Researcher: What chemical problem does this site pose? Greasy and aromatic side chains sit among acidic and basic ones, so a binder has to cover the first group without leaving the second unpaired. The target is an Fe-S metabolism associated domain-containing protein from Alphaproteobacteria, and the binder is a 66-residue minibinder.

Target sequence: MTDRPAISDLQEELIDDFALFDDWMDRYRYIIQMGDALPALSAEEMVDGNLLKGCQSQVWLLRGRSDEGRVQLRGTSDAAIVRGLVALMLRVYDDQPAQDILDHPPRFIAEIGLDEHLSPTRKNGLASMVSAIMDEARSAL
Starting binder sequence: MSPEEEDRDFLATLLMKFDAEPAPPLERFLRGGDEEGLEEFLRELEERHPEAREMIAEFRRRRRRR

Backbone model:
Amino acid sequence: MTDRPAISDLQEELIDDFALFDDWMDRYRYIIQMGDALPALSAEEMVDGNLLKGCQSQVWLLRGRSDEGRVQLRGTSDAAIVRGLVALMLRVYDDQPAQDILDHPPRFIAEIGLDEHLSPTRKNGLASMVSAIMDEARSAL
Amino acid sequence: MSPEEEDRDFLATLLMKFDAEPAPPLERFLRGGDEEGLEEFLRELEERHPEAREMIAEFRRRRRRR
């Protein structure tokens, strides 16, 4: 029995949700809301050992495994838009089988137009998040 | 695209590129056209992010041409 939707379905849901918005101001606000909804991390979790490299803003990414071997992810950031980007990545990839993560790169990023609205520095930070998630999935195989 | 839609899109791009939040002055502009609110927001954005200066100048140029 699966209790987590497939990665391809989750990406399609995100793409569809963003298509409902008429302009990028509304999409921006949605991203902020998703980041504001992320569970808080404790001070013991927000340590340098959990910081992602290559991000100009501070991004903490906690990586673990379920009893069934699924990759488990939690995270936050000190920057509101970046925290929203973390929330998007977690919605798609948290609690997913490692091989499924590796087989499904985050096509939603381009399809919702994020790459056109982020600075190069923010795009590099997003790529670092993707790389860290893929690295964790590889290590879990 | 209407002038209002163009302004909203450009402002969203500014917010996202510079990780800014819509402060109350910007919200007053977005809700009701408060031009002083828009200018206050742009000044504060440029002060915090001097690298935004050229995009802000382009935004103002586009608005003047209408």

Modeller: In the starting model, the binder's helix 1 covers target W24, M25 and Y28, and its M16 also reaches target I81 and H117. Charges pair around that core: binder R8 with target D23 and D26, binder D19 with target R122, and binder E27, on helix 2, with target R29. Everything here, structures and rankings alike, is computed by a structure prediction model, and no experiment has checked it.

Researcher: Take M16L + K17Q first, both on helix 1. What happens?

Modeller: The design is predicted to be tolerated, ranking about level, so the start remains the running best. L16 keeps M16's contacts with target W24, Y28, I81 and H117, and its backbone gains a hydrogen bond to target R122. Q17 still touches target S119, as K17 did. Leucine is also greasy and similar in size, which probably explains the small effect.

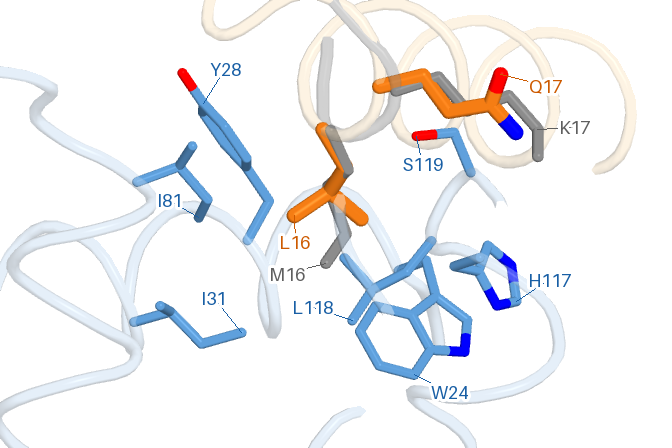
Close-up of M16L + K17Q, with the old side chains gray, the new ones orange, and target residues including W24, Y28, I81 and H117 blue. Here and below, any dashes link polar atoms that lie close in one sampled model; the text follows the consensus of the predictions, so the two can differ.

Researcher: Next is E5Q + T13S, also on helix 1. Does trading an acid for its neutral amide matter?

Modeller: This design is predicted to boost binding and becomes the running best. E5 has no steady contact, whereas the Q5 side chain hydrogen-bonds to the backbone of target D22. S13 hydrogen-bonds to target H117, where T13 only touched it. Losing a negative charge near target acids may help, but the two mutations arrive together and can't be ranked separately.

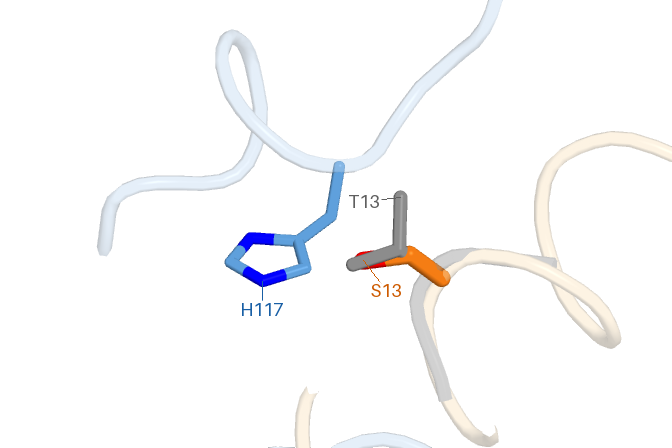
Close-up of T13S beside target H117.

Researcher: What about R8Y + A12L, which puts an aromatic at 8 and more bulk at 12?

Modeller: Predicted to be damaging, by a large margin, so the running best stays. R8 forms salt bridges with target D23 and D26, and A12 sits against target W24 and M25. With both changed, the model finds no placement it trusts. Tyrosine can't replace arginine's positive charge, a likely part of the loss, though the larger L12 may contribute.

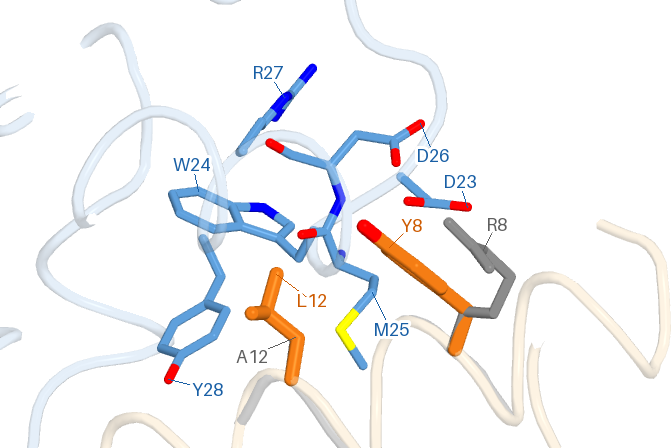
Close-up of R8Y + A12L, laid onto the earlier design's pose, near target D23, W24, M25 and D26.

Researcher: And Q5N + L15F?

Modeller: It ranks far lower, and the running best is unchanged. Q5 holds the backbone of target D22, and L15 lies against target M25 and Y28; neither contact survives in a reliable model. Asparagine is shorter than glutamine and phenylalanine bulkier than leucine, so either could be at fault.

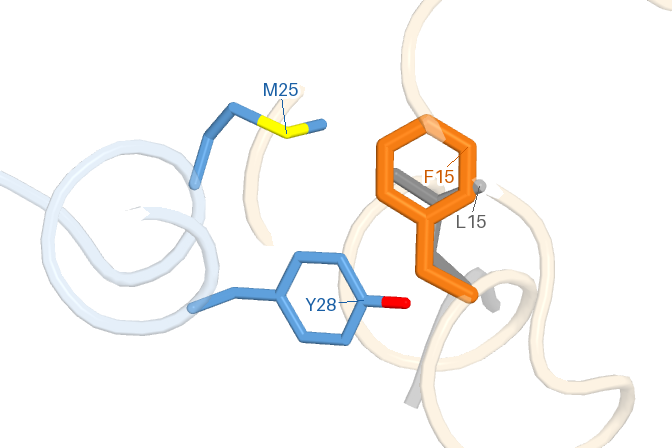
Close-up of L15F near target M25 and Y28.

Researcher: Suppose the middle of helix 1 turns polar, with L15Q + M16K?

Modeller: The modelled interaction gets much weaker, and the running best stays in place. L15 covers target M25 and Y28, while M16 covers target W24, Y28, I81 and H117. The variant has no dependable pose. Putting an amide and a charge against greasy and aromatic surface probably costs too much.

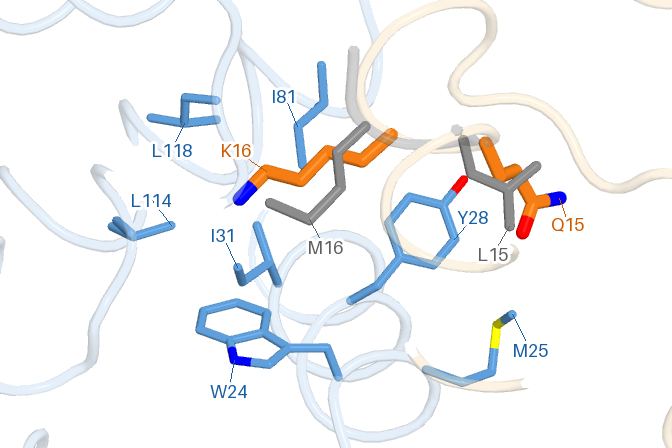
Close-up of L15Q + M16K, laid onto the earlier design's pose, near target W24, M25, Y28 and I81.

Researcher: A12V + D19E adds a little bulk on helix 1 and lengthens the acid in the loop after it. How does that rank?

Modeller: Lower, so it isn't carried forward. V12 keeps target W24 and M25. E19 gains a salt bridge with target R122 and a hydrogen bond to target S57, but gives up D19's hydrogen bond to the backbone of target I81. Elsewhere, D9 loses its bond to the backbone of target W24, and M16 loses target I81. The extra size may shift the helix slightly, at the expense of those contacts.

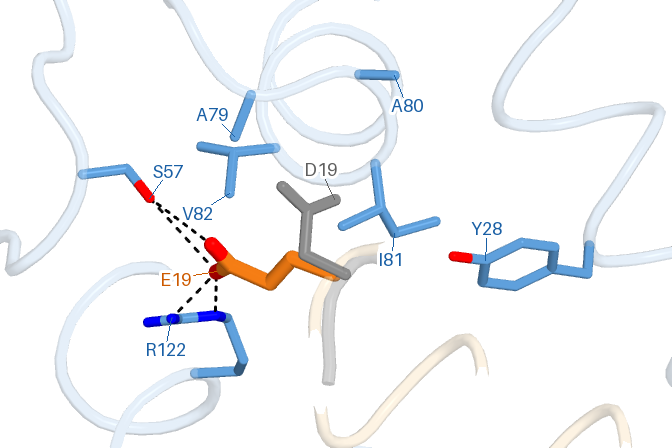
Close-up of D19E near target S57, I81 and R122.

Researcher: Then A12D + M16F, an acid and an aromatic on the same helix?

Modeller: Predicted to be strongly damaging; the running best holds. A12 rests on target W24 and M25, M16 on target W24, Y28, I81 and H117, and the variant offers no trustworthy pose. A charge at 12 would face greasy surface, a plausible cause, but F16 can't be cleared.

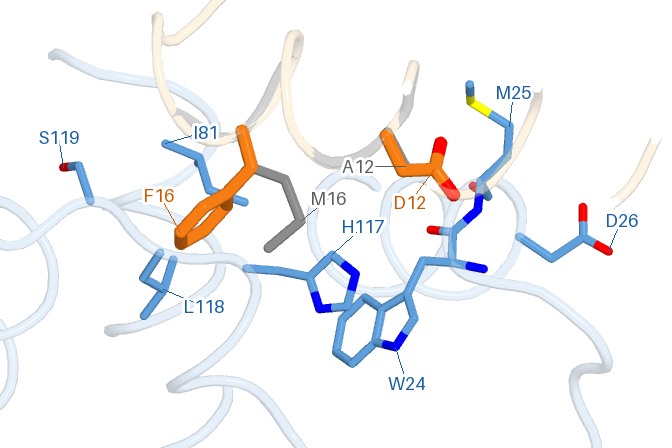
Close-up of A12D + M16F, laid onto the earlier design's pose, near target W24, M25, I81 and H117.

Researcher: What does P22M do by itself, in the loop between the helices?

Modeller: It is predicted to be advantageous, and M22 joins the running best. P22 touches only target Y28; M22 reaches target M25 as well. K17's contact with target S119 drops away. Because this mutation is alone, the gain belongs to it, probably through methionine's longer greasy side chain.

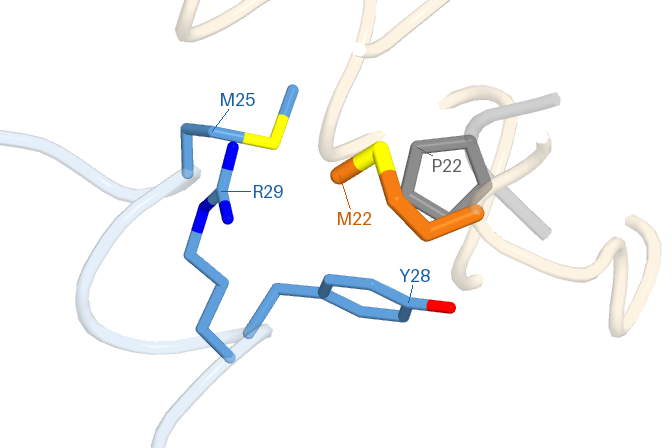
Close-up of P22M near target M25, Y28 and R29.

Researcher: Does an aromatic go further there? The design is K17V + M22Y.

Modeller: It ranks lower, and M22 stays. On paper the contacts improve: Y22 keeps target M25 and Y28 and adds a hydrogen bond to target R29, while V17 settles against target S119, where K17 makes only slight contact. The contacts don't explain the drop, and the pair leaves open which mutation causes it.

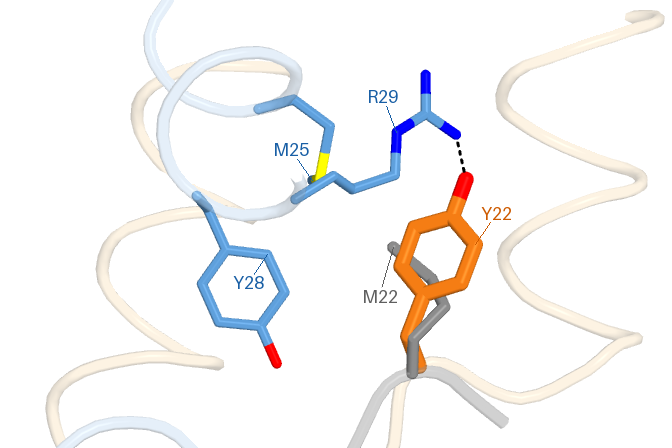
Close-up of M22Y near target M25, Y28 and R29.

Researcher: Now E21P + E27R, one in the loop and one reversing a charge on helix 2?

Modeller: Predicted to diminish binding severely, so neither is kept. E27 has a salt bridge with target R29, while E21 only grazes target Y28. No reliable pose remains. R27 would set positive against positive, a likely problem, though a new proline in the loop could also disturb the fold.

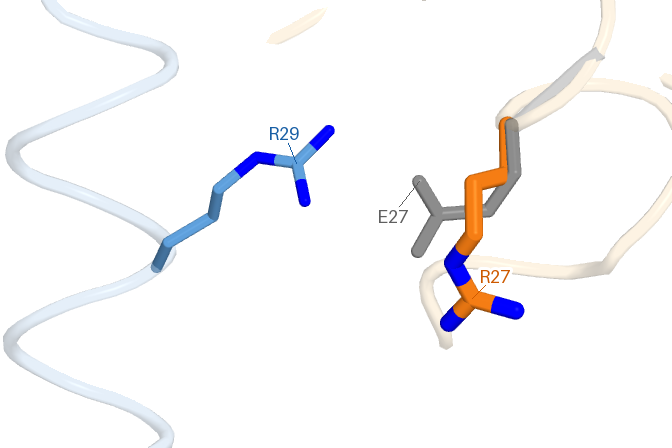
Close-up of E27R, laid onto the earlier design's pose, near target R29.

Researcher: L11M + A12S looks conservative. Is it?

Modeller: Not in the predictions: it ranks far lower, and the running best stands. L11 has only slight contact with target M25, and A12 sits on target W24 and M25, yet the variant has no confident placement. Such small changes and modest contacts don't account for a loss this large.

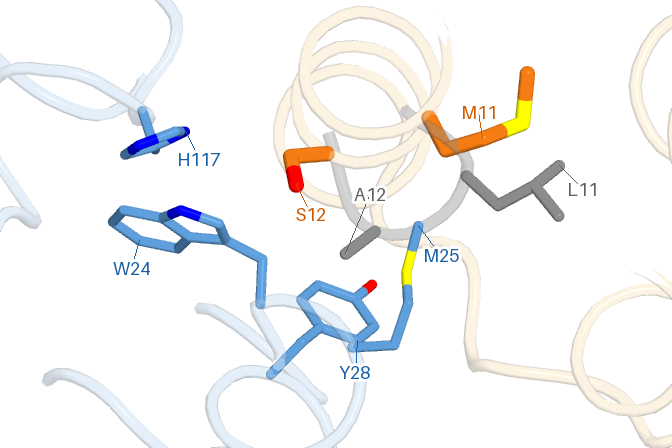
Close-up of L11M + A12S near target W24, M25, Y28 and H117.

Researcher: A12G + S13E removes a side chain and adds an acid next door. Where does it land?

Modeller: Higher; the modelled interaction gets stronger, and this is the new running best. G12 makes only light contact with target W24, M25 and Y28. E13 lies against target W24 and H117, whereas S13 hardly met H117. M16 also gains target I31. A longer side chain at 13 may cover more surface, but the credit is shared with G12.

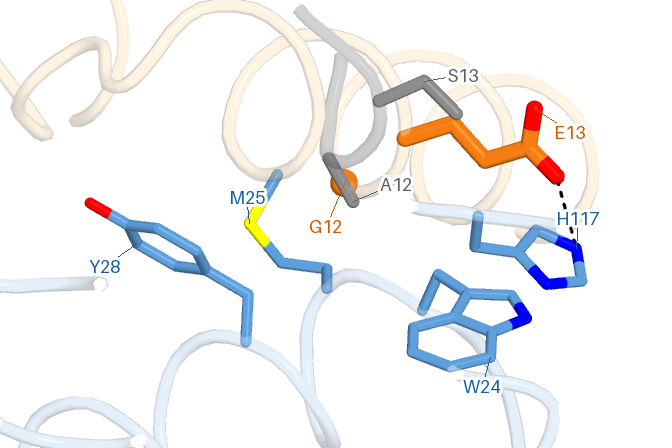
Close-up of A12G + S13E near target W24, M25, Y28 and H117.

Researcher: Reverse that new charge and change the loop again: E13K + M22L?

Modeller: Predicted to boost binding, so both mutations carry forward. K13 keeps E13's contacts with target W24 and H117. L22 holds target M25 and adds target R29, while M16 lets go of target I81. Since K13 touches the same residues as E13, length may matter more than charge there, but the gain can't be divided.

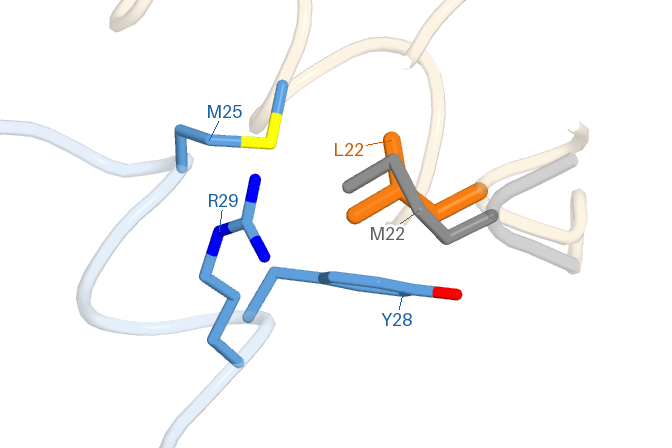
Close-up of M22L near target M25, Y28 and R29.

Researcher: And K13Y + K17L, which swaps two lysines for an aromatic and a greasy residue?

Modeller: It is predicted to be very damaging, and the lysines stay. Y13 keeps target H117 but loses W24. L17 gains target S119, yet the backbone hydrogen bond between position 17 and target H117 disappears. Those losses fit the direction of the result, though they seem small for its size.

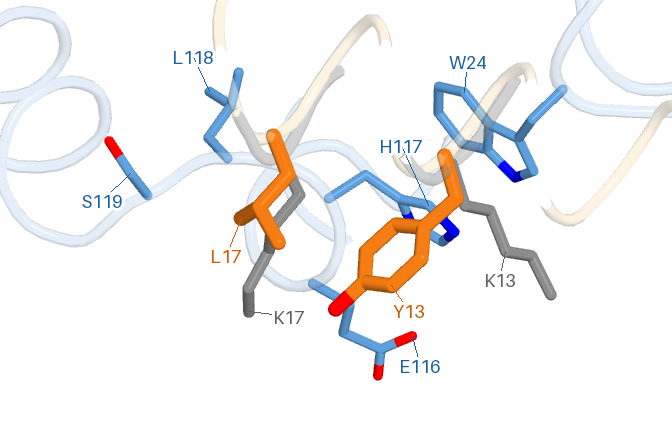
Close-up of K13Y + K17L near target W24, H117, L118 and S119.

Researcher: M16L returns, now with E27R. Same result as before?

Modeller: No, this one ranks far lower, and the running best is unchanged. M16 now covers target W24, Y28 and I31, and E27 pairs with target R29; the variant has no dependable pose. M16L is tolerated earlier beside K17Q, so suspicion falls on R27, whose charge matches that of target R29. The background has changed since, so that isn't proof.

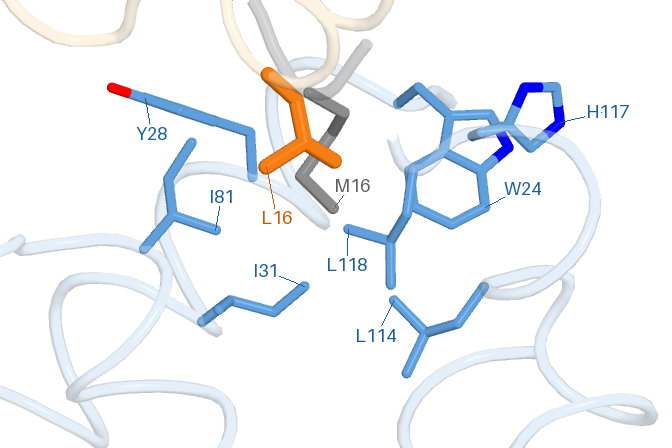
Close-up of M16L, laid onto the earlier design's pose, near target W24, Y28, I31 and H117.

Researcher: What follows from D9E + L30N, with one mutation on each helix?

Modeller: The modelled interaction gets weaker, so the design is set aside. E9 keeps all of D9's contacts, including the hydrogen bond to the backbone of target W24. N30 only grazes target M25, which L30 covers. Swapping a greasy residue for a polar one is the likelier cost, though E9 isn't ruled out.

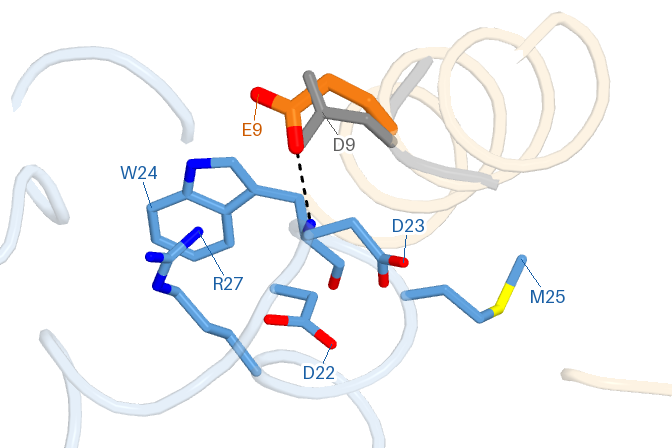
Close-up of D9E near target D23, W24 and M25.

Researcher: M16I + E27F makes position 16 branched and position 27 aromatic. The outcome?

Modeller: Predicted to be heavily damaging; M16 and E27 remain. M16's contacts with target W24, Y28 and I31, and E27's salt bridge with target R29, have no reliable counterpart in the variant. Phenylalanine can't pair with arginine's charge as glutamate does, but the branched I16 may fit poorly too.

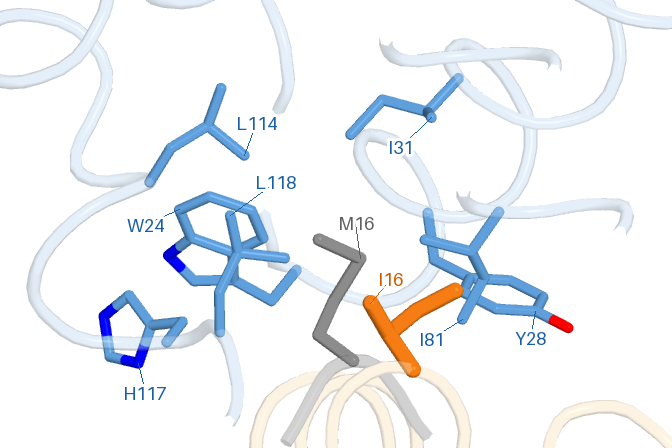
Close-up of M16I, laid onto the earlier design's pose, near target W24, Y28, I31 and H117.

Researcher: Can the acid move? L22E + E27Y puts one in the loop and removes one from helix 2.

Modeller: It is predicted to be tolerated, ranking about even, so the running best stays as it is. E22 forms a salt bridge with target R29 in place of L22's contacts with target M25 and R29, and Y27 makes no steady contact. One acid seems to stand in for the other.

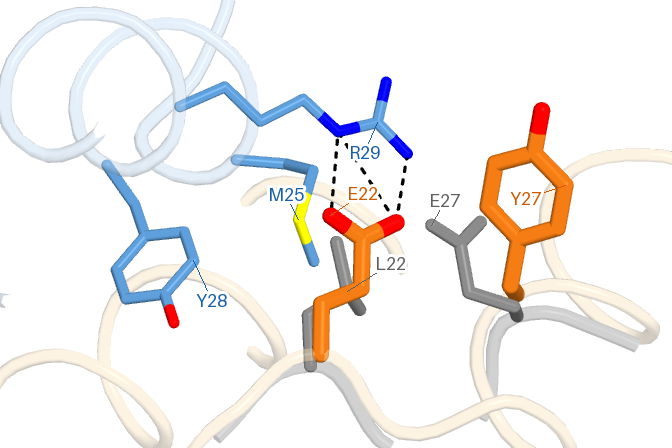
Close-up of L22E + E27Y near target M25, Y28 and R29.

Researcher: And L22E + L30I, with E27 left in place?

Modeller: Again there is little change in rank, and the running best is kept. E22 pairs with target R29, and its backbone hydrogen-bonds to target Y28. I30 still covers target M25, as L30 does. Isoleucine is as greasy as leucine, which fits the small effect.

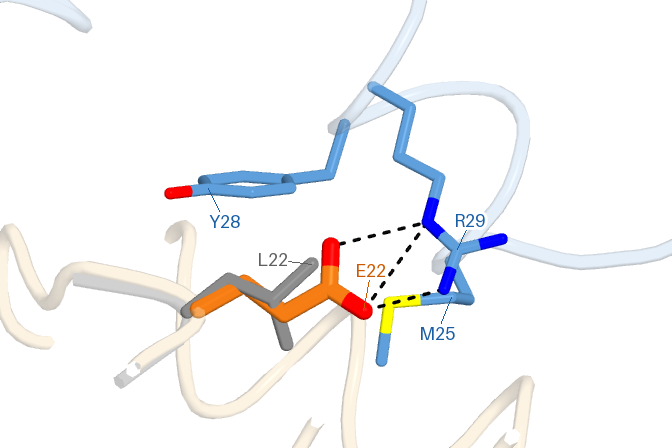
Close-up of L22E near target M25, Y28 and R29.

Researcher: Which design ends up best overall?

Modeller: The one carrying E5Q + A12G + T13K + P22L relative to the start. It ranks far better than the start, and its interface is predicted with confidence.

Final binder sequence: MSPEQEDRDFLGKLLMKFDAELAPPLERFLRGGDEEGLEEFLRELEERHPEAREMIAEFRRRRRRR

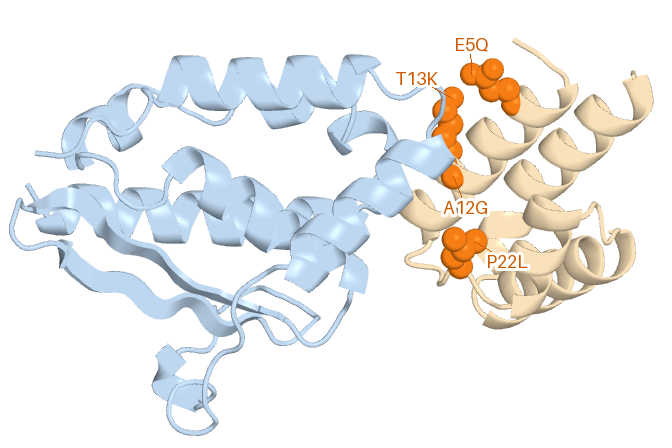
The whole final complex, with the target pale blue, the binder pale orange, and the side chains that differ from the start as orange spheres.

Researcher: So what does this target want from a binder?

Modeller: The predictions favor a greasy centre ringed by matched charges. At the centre, L15 and M16 on helix 1 cover target W24, M25, Y28 and I31. Every other residue tried at 15 falls in a losing pair, as does every one at 16 except leucine, which is level once. L30 covers target M25; isoleucine holds level there, while asparagine sits in a weaker pair.

Around the centre, keep R8 for target D23 and D26, and D19 for target R122. Target R29 wants an acid, at 27 or perhaps at 22; arginine at 27 appears only in badly losing pairs. Q5 suits the backbone of target D22, and D9 that of W24.

Position 12 favors alanine or glycine: leucine, valine, aspartate and serine all appear in losing pairs. Position 13 accepts glutamate or lysine against target W24 and H117, but tyrosine falls in a losing pair. At 22, methionine beats proline on its own, and leucine comes with a further gain.

Avoid polar residues at the greasy centre, added bulk at 12, and positive charge facing target R29. Most of these mutations are tested in pairs, so treat the advice on single positions as likely rather than settled.